# Reading a minibinder's interface with a DUF4157 protein

The binder covers a surface formed by two loops and their adjoining helices on a DUF4157 domain-containing protein from Methanosarcina. This patch mixes nonpolar side chains with hydroxyl and acidic groups.

Target sequence: MLSFALRTGRILAKMLDICFLPKLMDLFWQTIKPGTRKLTTLEEQEARIVFGDSINYRQVRIDEHSLIAWTGAKIKNSSGMGVATFHTINFNKKIKTAAVNSDMKWLIHELAHVSQMEHIGSKYLIEAFYAQATEGYGYTPGEKPHFCDYNREQQASIAADYYSARISGNSTTLYEMYIGELQAGEF

Starting binder: QPQRLVVPAQDDARWREMMRRVAESAGAQGDIVVFALPDRDGRPYEIEVRDPAELDAGLAEYRRENQ

The binder has 67 residues, so every higher number below belongs to the target. All structures and outcomes here come from computation, not experiment.

## The first helix

Problem: Good or bad for binding: P to E at position 8, M to Q at 18 and S to A at 25? P8 has no stable contact, M18 lies against G142, P145 and M177, and S25 meets T173 and E176.

Solution: Good, by prediction, and this mutant becomes the running best. Q18 keeps the P145 and M177 contacts while hydrogen-bonding to their backbones and to E181. E8 grazes G142, and A25 keeps serine's partners. An amide plausibly suits this partly polar site, though no substitution is tested alone.

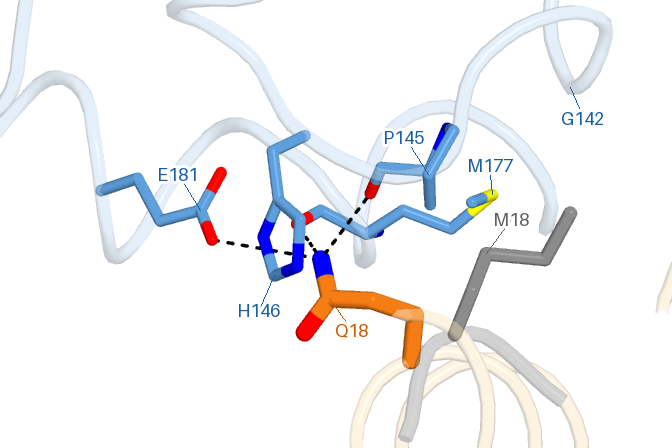
M to Q at position 18 near P145, M177 and E181, with the old side chain gray, the new orange and the target blue. Each close-up shows one of several predicted models, with close polar atoms joined by dashes; the text follows the consensus of the predictions, so the two can differ.

Problem: Would a mutant with E to Q at position 8, A to L at 25 and Q to K at 29 beat the running best? E8 grazes G142, A25 meets T173 and E176, and Q29 hydrogen-bonds to T172 and T173.

Solution: Probably not; it is predicted to fall far short. No reliable bound arrangement emerges. Leucine may crowd the helix, and lysine cannot accept hydrogen bonds as glutamine does.

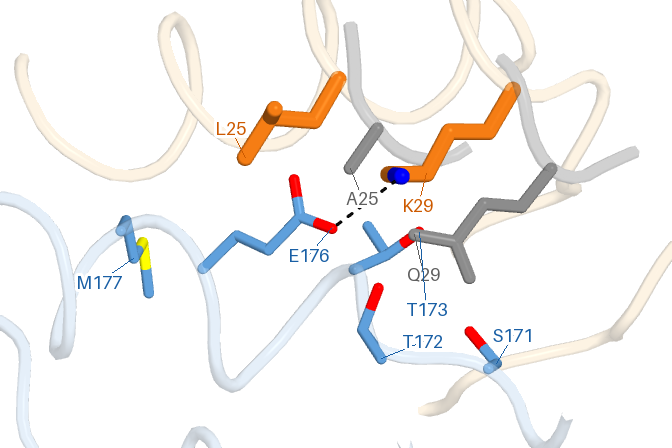
Q to K at position 29 and A to L at 25, near T172, T173 and E176.

Problem: Which way does binding move with Q to F at position 18, V to L at 22, Q to R at 29 and R to D at 43? Q18 bonds to P145, M177 and E181, V22 touches M177, Q29 holds both threonines, and R43 has no steady partner.

Solution: Sharply downward, in the model. F18 reaches Y178, L22 shifts to T173 and L174, and R29 pairs with E176, but R21 loses its salt bridge to E181. Losing polar links may outweigh the new packing.

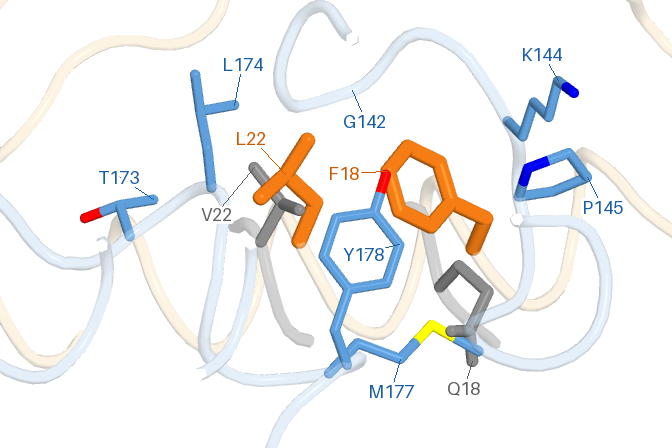
Q to F at position 18 and V to L at 22, near P145, L174 and Y178.

Problem: Now Q to R at position 3, Q to W at 18 and Q to R at 29: good idea or bad? Q3, in a loop, touches S171, while Q18 and Q29 make the hydrogen bonds just described.

Solution: Bad idea; predicted binding drops. R3 meets N170, R29 bonds only to T172, and W18 packs broadly and bonds to Y178. Again an aromatic at 18 and arginine at 29 accompany loss of the R21 salt bridge, a possible cause.

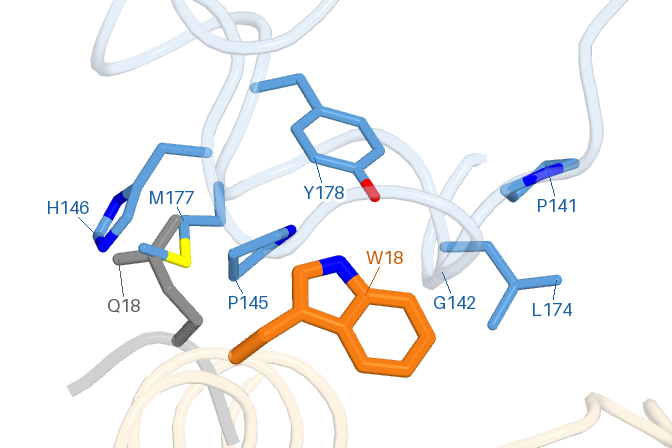
Q to W at position 18, near P141, M177 and Y178.

## The helix and its flanking strand and loops

Problem: Gain, loss or wash: V to Q at position 7, R to A at 14, V to F at 22 and Q to N at 29? Strand residue V7 touches G142, loop residue R14 pairs with D149, V22 meets M177, and Q29 holds the threonines.

Solution: A large predicted loss, with no dependable docking. Alanine cannot form the salt bridge, and asparagine may be too short to replace glutamine.

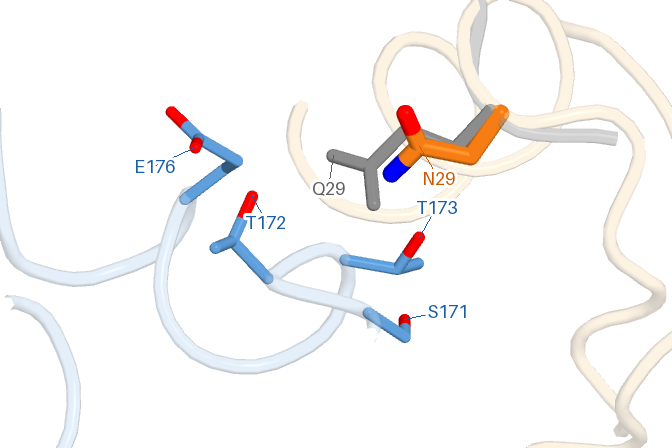
Q to N at position 29, overlaid on the earlier pose near T172 and T173.

Problem: With Q to M at position 3, R to K at 21 and A to L at 26, is binding tightened or loosened? Q3 touches S171, R21 bonds to E181 and the M177 backbone, and A26 brushes T173.

Solution: Greatly loosened, by the look of the prediction. The binder's placement is uncertain. Perhaps lysine lacks arginine's reach, or leucine lacks room.

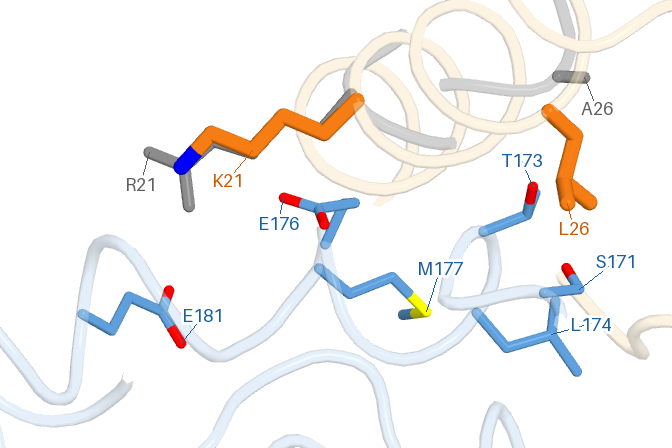
R to K at position 21 and A to L at 26, overlaid on the earlier pose near T173 and E181.

Problem: Good or bad: L to S at position 5, W to V at 15, V to I at 22 and D to Y at 31? L5 covers T173 and L174, W15 covers K144, P145 and M177, V22 meets M177, and D31 bonds to S171 and T173.

Solution: Very bad, as computed, and no clear complex forms. Shrinking L5 and W15 probably sacrifices packing, while tyrosine removes a carboxylate well suited to hydroxyl partners.

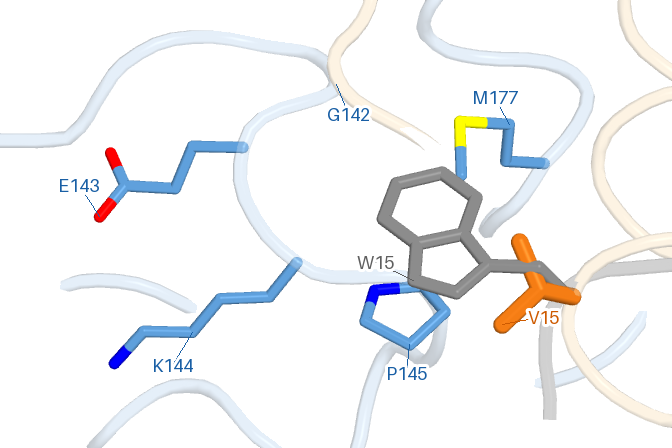
W to V at position 15, overlaid on the earlier pose near K144 and P145.

## The helix end beside T173 and E176

Problem: If built, would A to S at position 25, G to A at 27, A to R at 28 and R to N at 43 beat the running best? Only A25 has steady contacts, with T173 and E176.

Solution: Most likely yes, the model says, and all four carry forward. S25 keeps those partners, R28 skims E176, and A27 and N43 make no lasting contact. V7 gains L174, and R14 and E17 pack against H146, although Q18 loses its bonds to the P145 and M177 backbones. The contacts offer no clear explanation; alanine may steady the helix better than glycine.

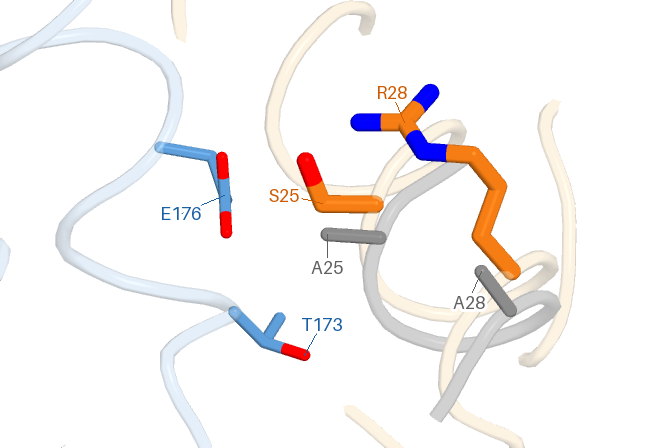
A to S at position 25 and A to R at 28, near T173 and E176.

Problem: Where does binding go with R to W at position 21, V to L at 22, S to L at 25 and R to G at 28? R21 rests on M177, V22 brushes T173 and L174, S25 meets T173 and E176, and R28 skims E176.

Solution: Steeply downward, by prediction, with no trustworthy placement. Bulkier side chains may overfill this face, and glycine may loosen the helix.

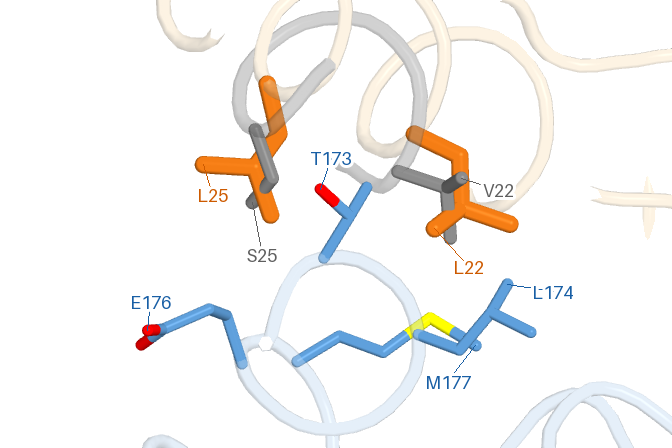
S to L at position 25 and V to L at 22, near T173, L174 and E176.

## Across the two target loops

Problem: Good idea or bad: W to D at position 15, Q to W at 18 and S to K at 25? W15 spans E143 to P145, Q18 contacts G142, P145 and M177, and S25 meets T173 and E176.

Solution: Bad idea; modelled binding drops heavily and the complex is unresolved. Aspartate gives up a broad ring and may repel E143.

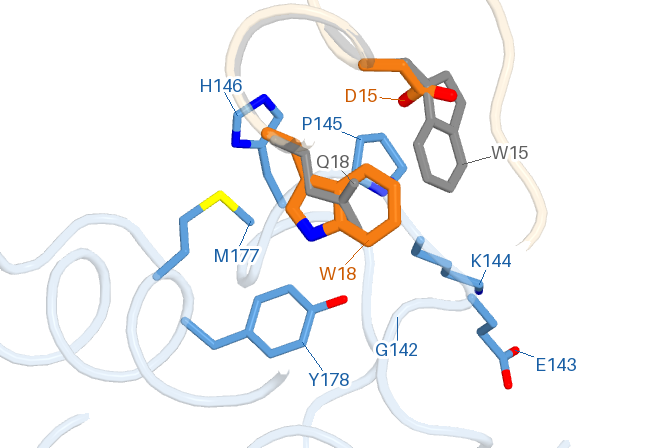
Q to W at position 18 and W to D at 15, overlaid on the earlier pose near E143, P145 and M177.

Problem: A quick check on W to D at position 15, V to L at 22, Q to D at 29 and G to A at 58: gain, loss or wash? W15 spans E143 to P145, V22 brushes T173 and L174, Q29 bonds to T172, and G58, in the second helix, has no partner.

Solution: A large computed loss, without a credible bound structure. Two added carboxylates may suit this acidic surface poorly.

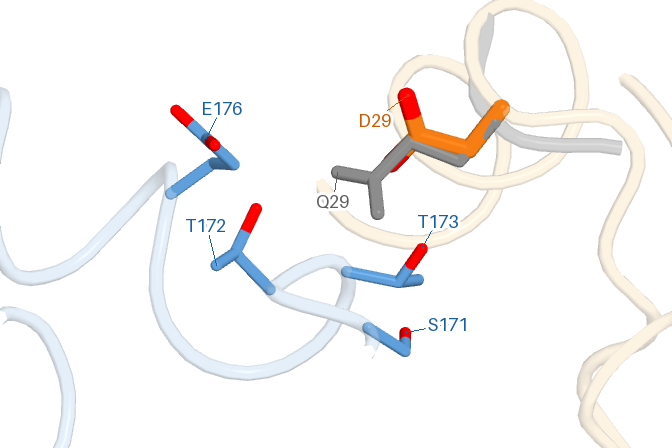
Q to D at position 29, overlaid on the earlier pose near T172 and E176.

Problem: Does binding tighten or loosen with Q to K at position 18, R to Q at 21, Q to N at 29 and D to Y at 31? Q18 and R21 share M177, while Q29 and D31 bond along S171 to T173.

Solution: It is expected to loosen greatly. No settled arrangement appears, possibly because several hydrogen-bonding groups change together.

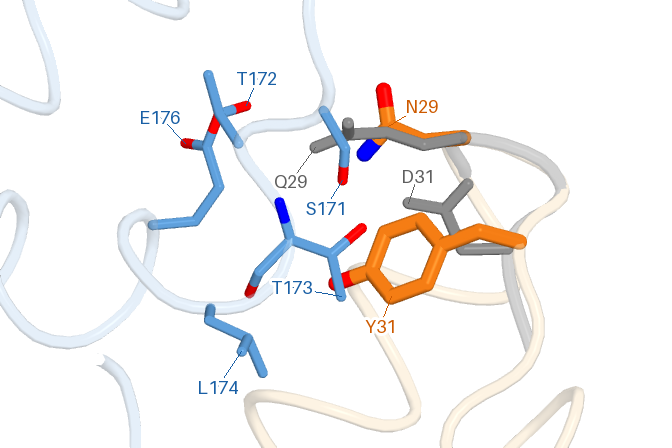
Q to N at position 29 and D to Y at 31, overlaid on the earlier pose near S171, T172 and T173.

## Packing around L174 and P145

Problem: Good or bad: Q to N at position 3, V to I at 22 and R to A at 40? Q3 touches S171, V22 brushes T173 and L174, and loop residue R40 has no stable contact.

Solution: Good, by prediction, making this the running best. I22 nestles against L174 and M177, N3 skims S171, and A40 stays unengaged. Q18 regains bonds to E181 and the P145 backbone. Isoleucine's extra carbon may fill a gap; if so, its companions would account for the earlier loss involving I22.

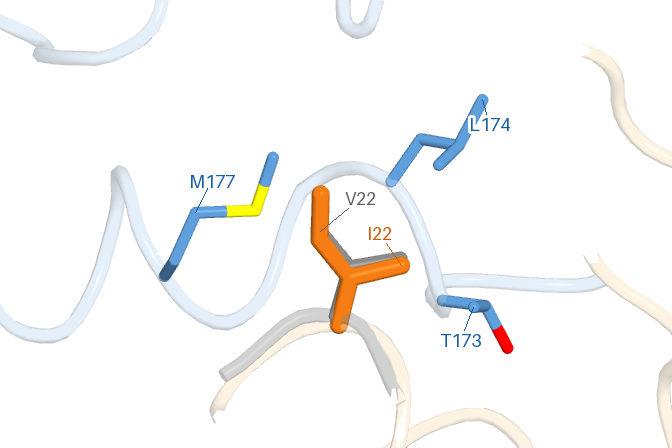
V to I at position 22, near T173, L174 and M177.

Problem: Would V to Y at position 6, W to Y at 15 and D to E at 31 beat the running best? V6 has no steady partner, W15 spans E143 to P145, and D31 bonds to S171 and T173.

Solution: Probably not; predicted binding falls far short. Y6 gains no contact and E31 keeps both bonds, but Y15 touches only P145, and R14 and Q18 each lose a backbone hydrogen bond. The smaller ring may support this target loop less well.

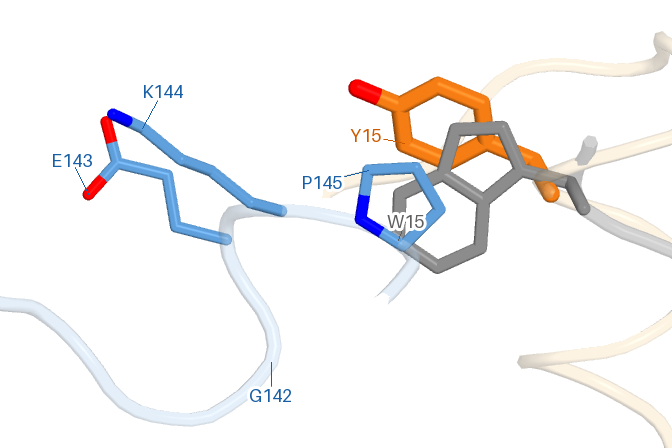
W to Y at position 15, near E143, K144 and P145.

Problem: Which direction follows L to W at position 5, R to F at 21, A to N at 26 and V to A at 33? L5 covers T173 and L174, R21 meets M177 and E181, and A26 and V33 graze T173.

Solution: Far downward in predicted binding, with no convincing fit. Phenylalanine cannot pair with E181, and tryptophan may crowd L174.

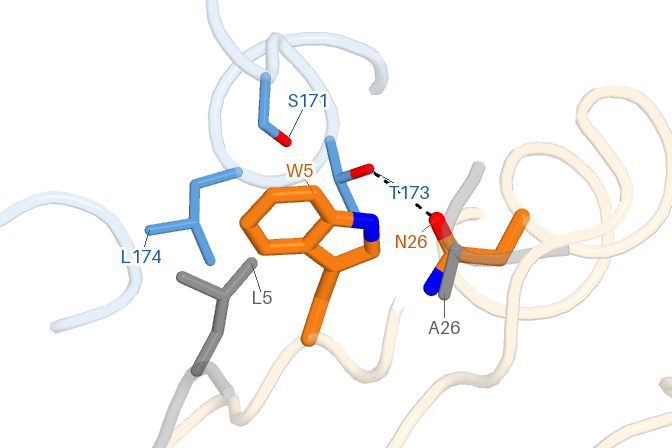
L to W at position 5 and A to N at 26, near T173 and L174.

## The whole interface

The best design is the mutant that introduces N3, I22 and A40, retaining E8, Q18, A27, R28 and N43. It is predicted to bind far better than the start.

Final binder: QPNRLVVEAQDDARWREQMRRIAESAARQGDIVVFALPDADGNPYEIEVRDPAELDAGLAEYRRENQ

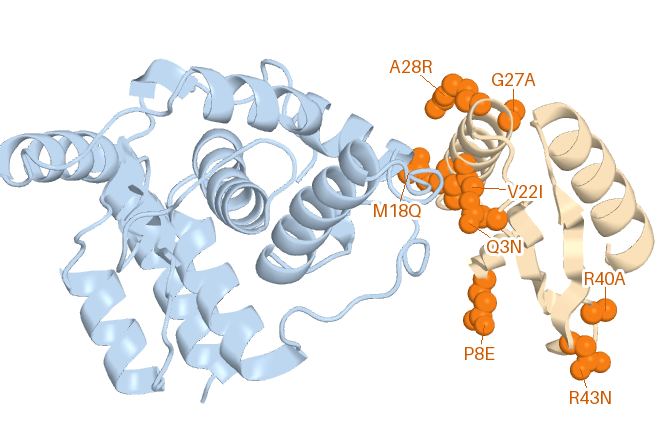
The final complex, target pale blue and binder pale orange, with side chains that differ from the start as orange spheres.

What does this target want? The predictions favor a broad tryptophan at 15 over E143 to P145, and moderate aliphatic side chains at 5, 7 and 22 around L174. Polar links surround that packing: R14 to D149, Q18 and R21 to E181, and Q29 and D31 to the loop from S171 to T173.

They disfavor mutants with aromatics at 18, bulk at 25 or 26, a smaller residue at 15, or replacements for those polar anchors. Because substitutions always come in groups, each single-position preference remains an inference.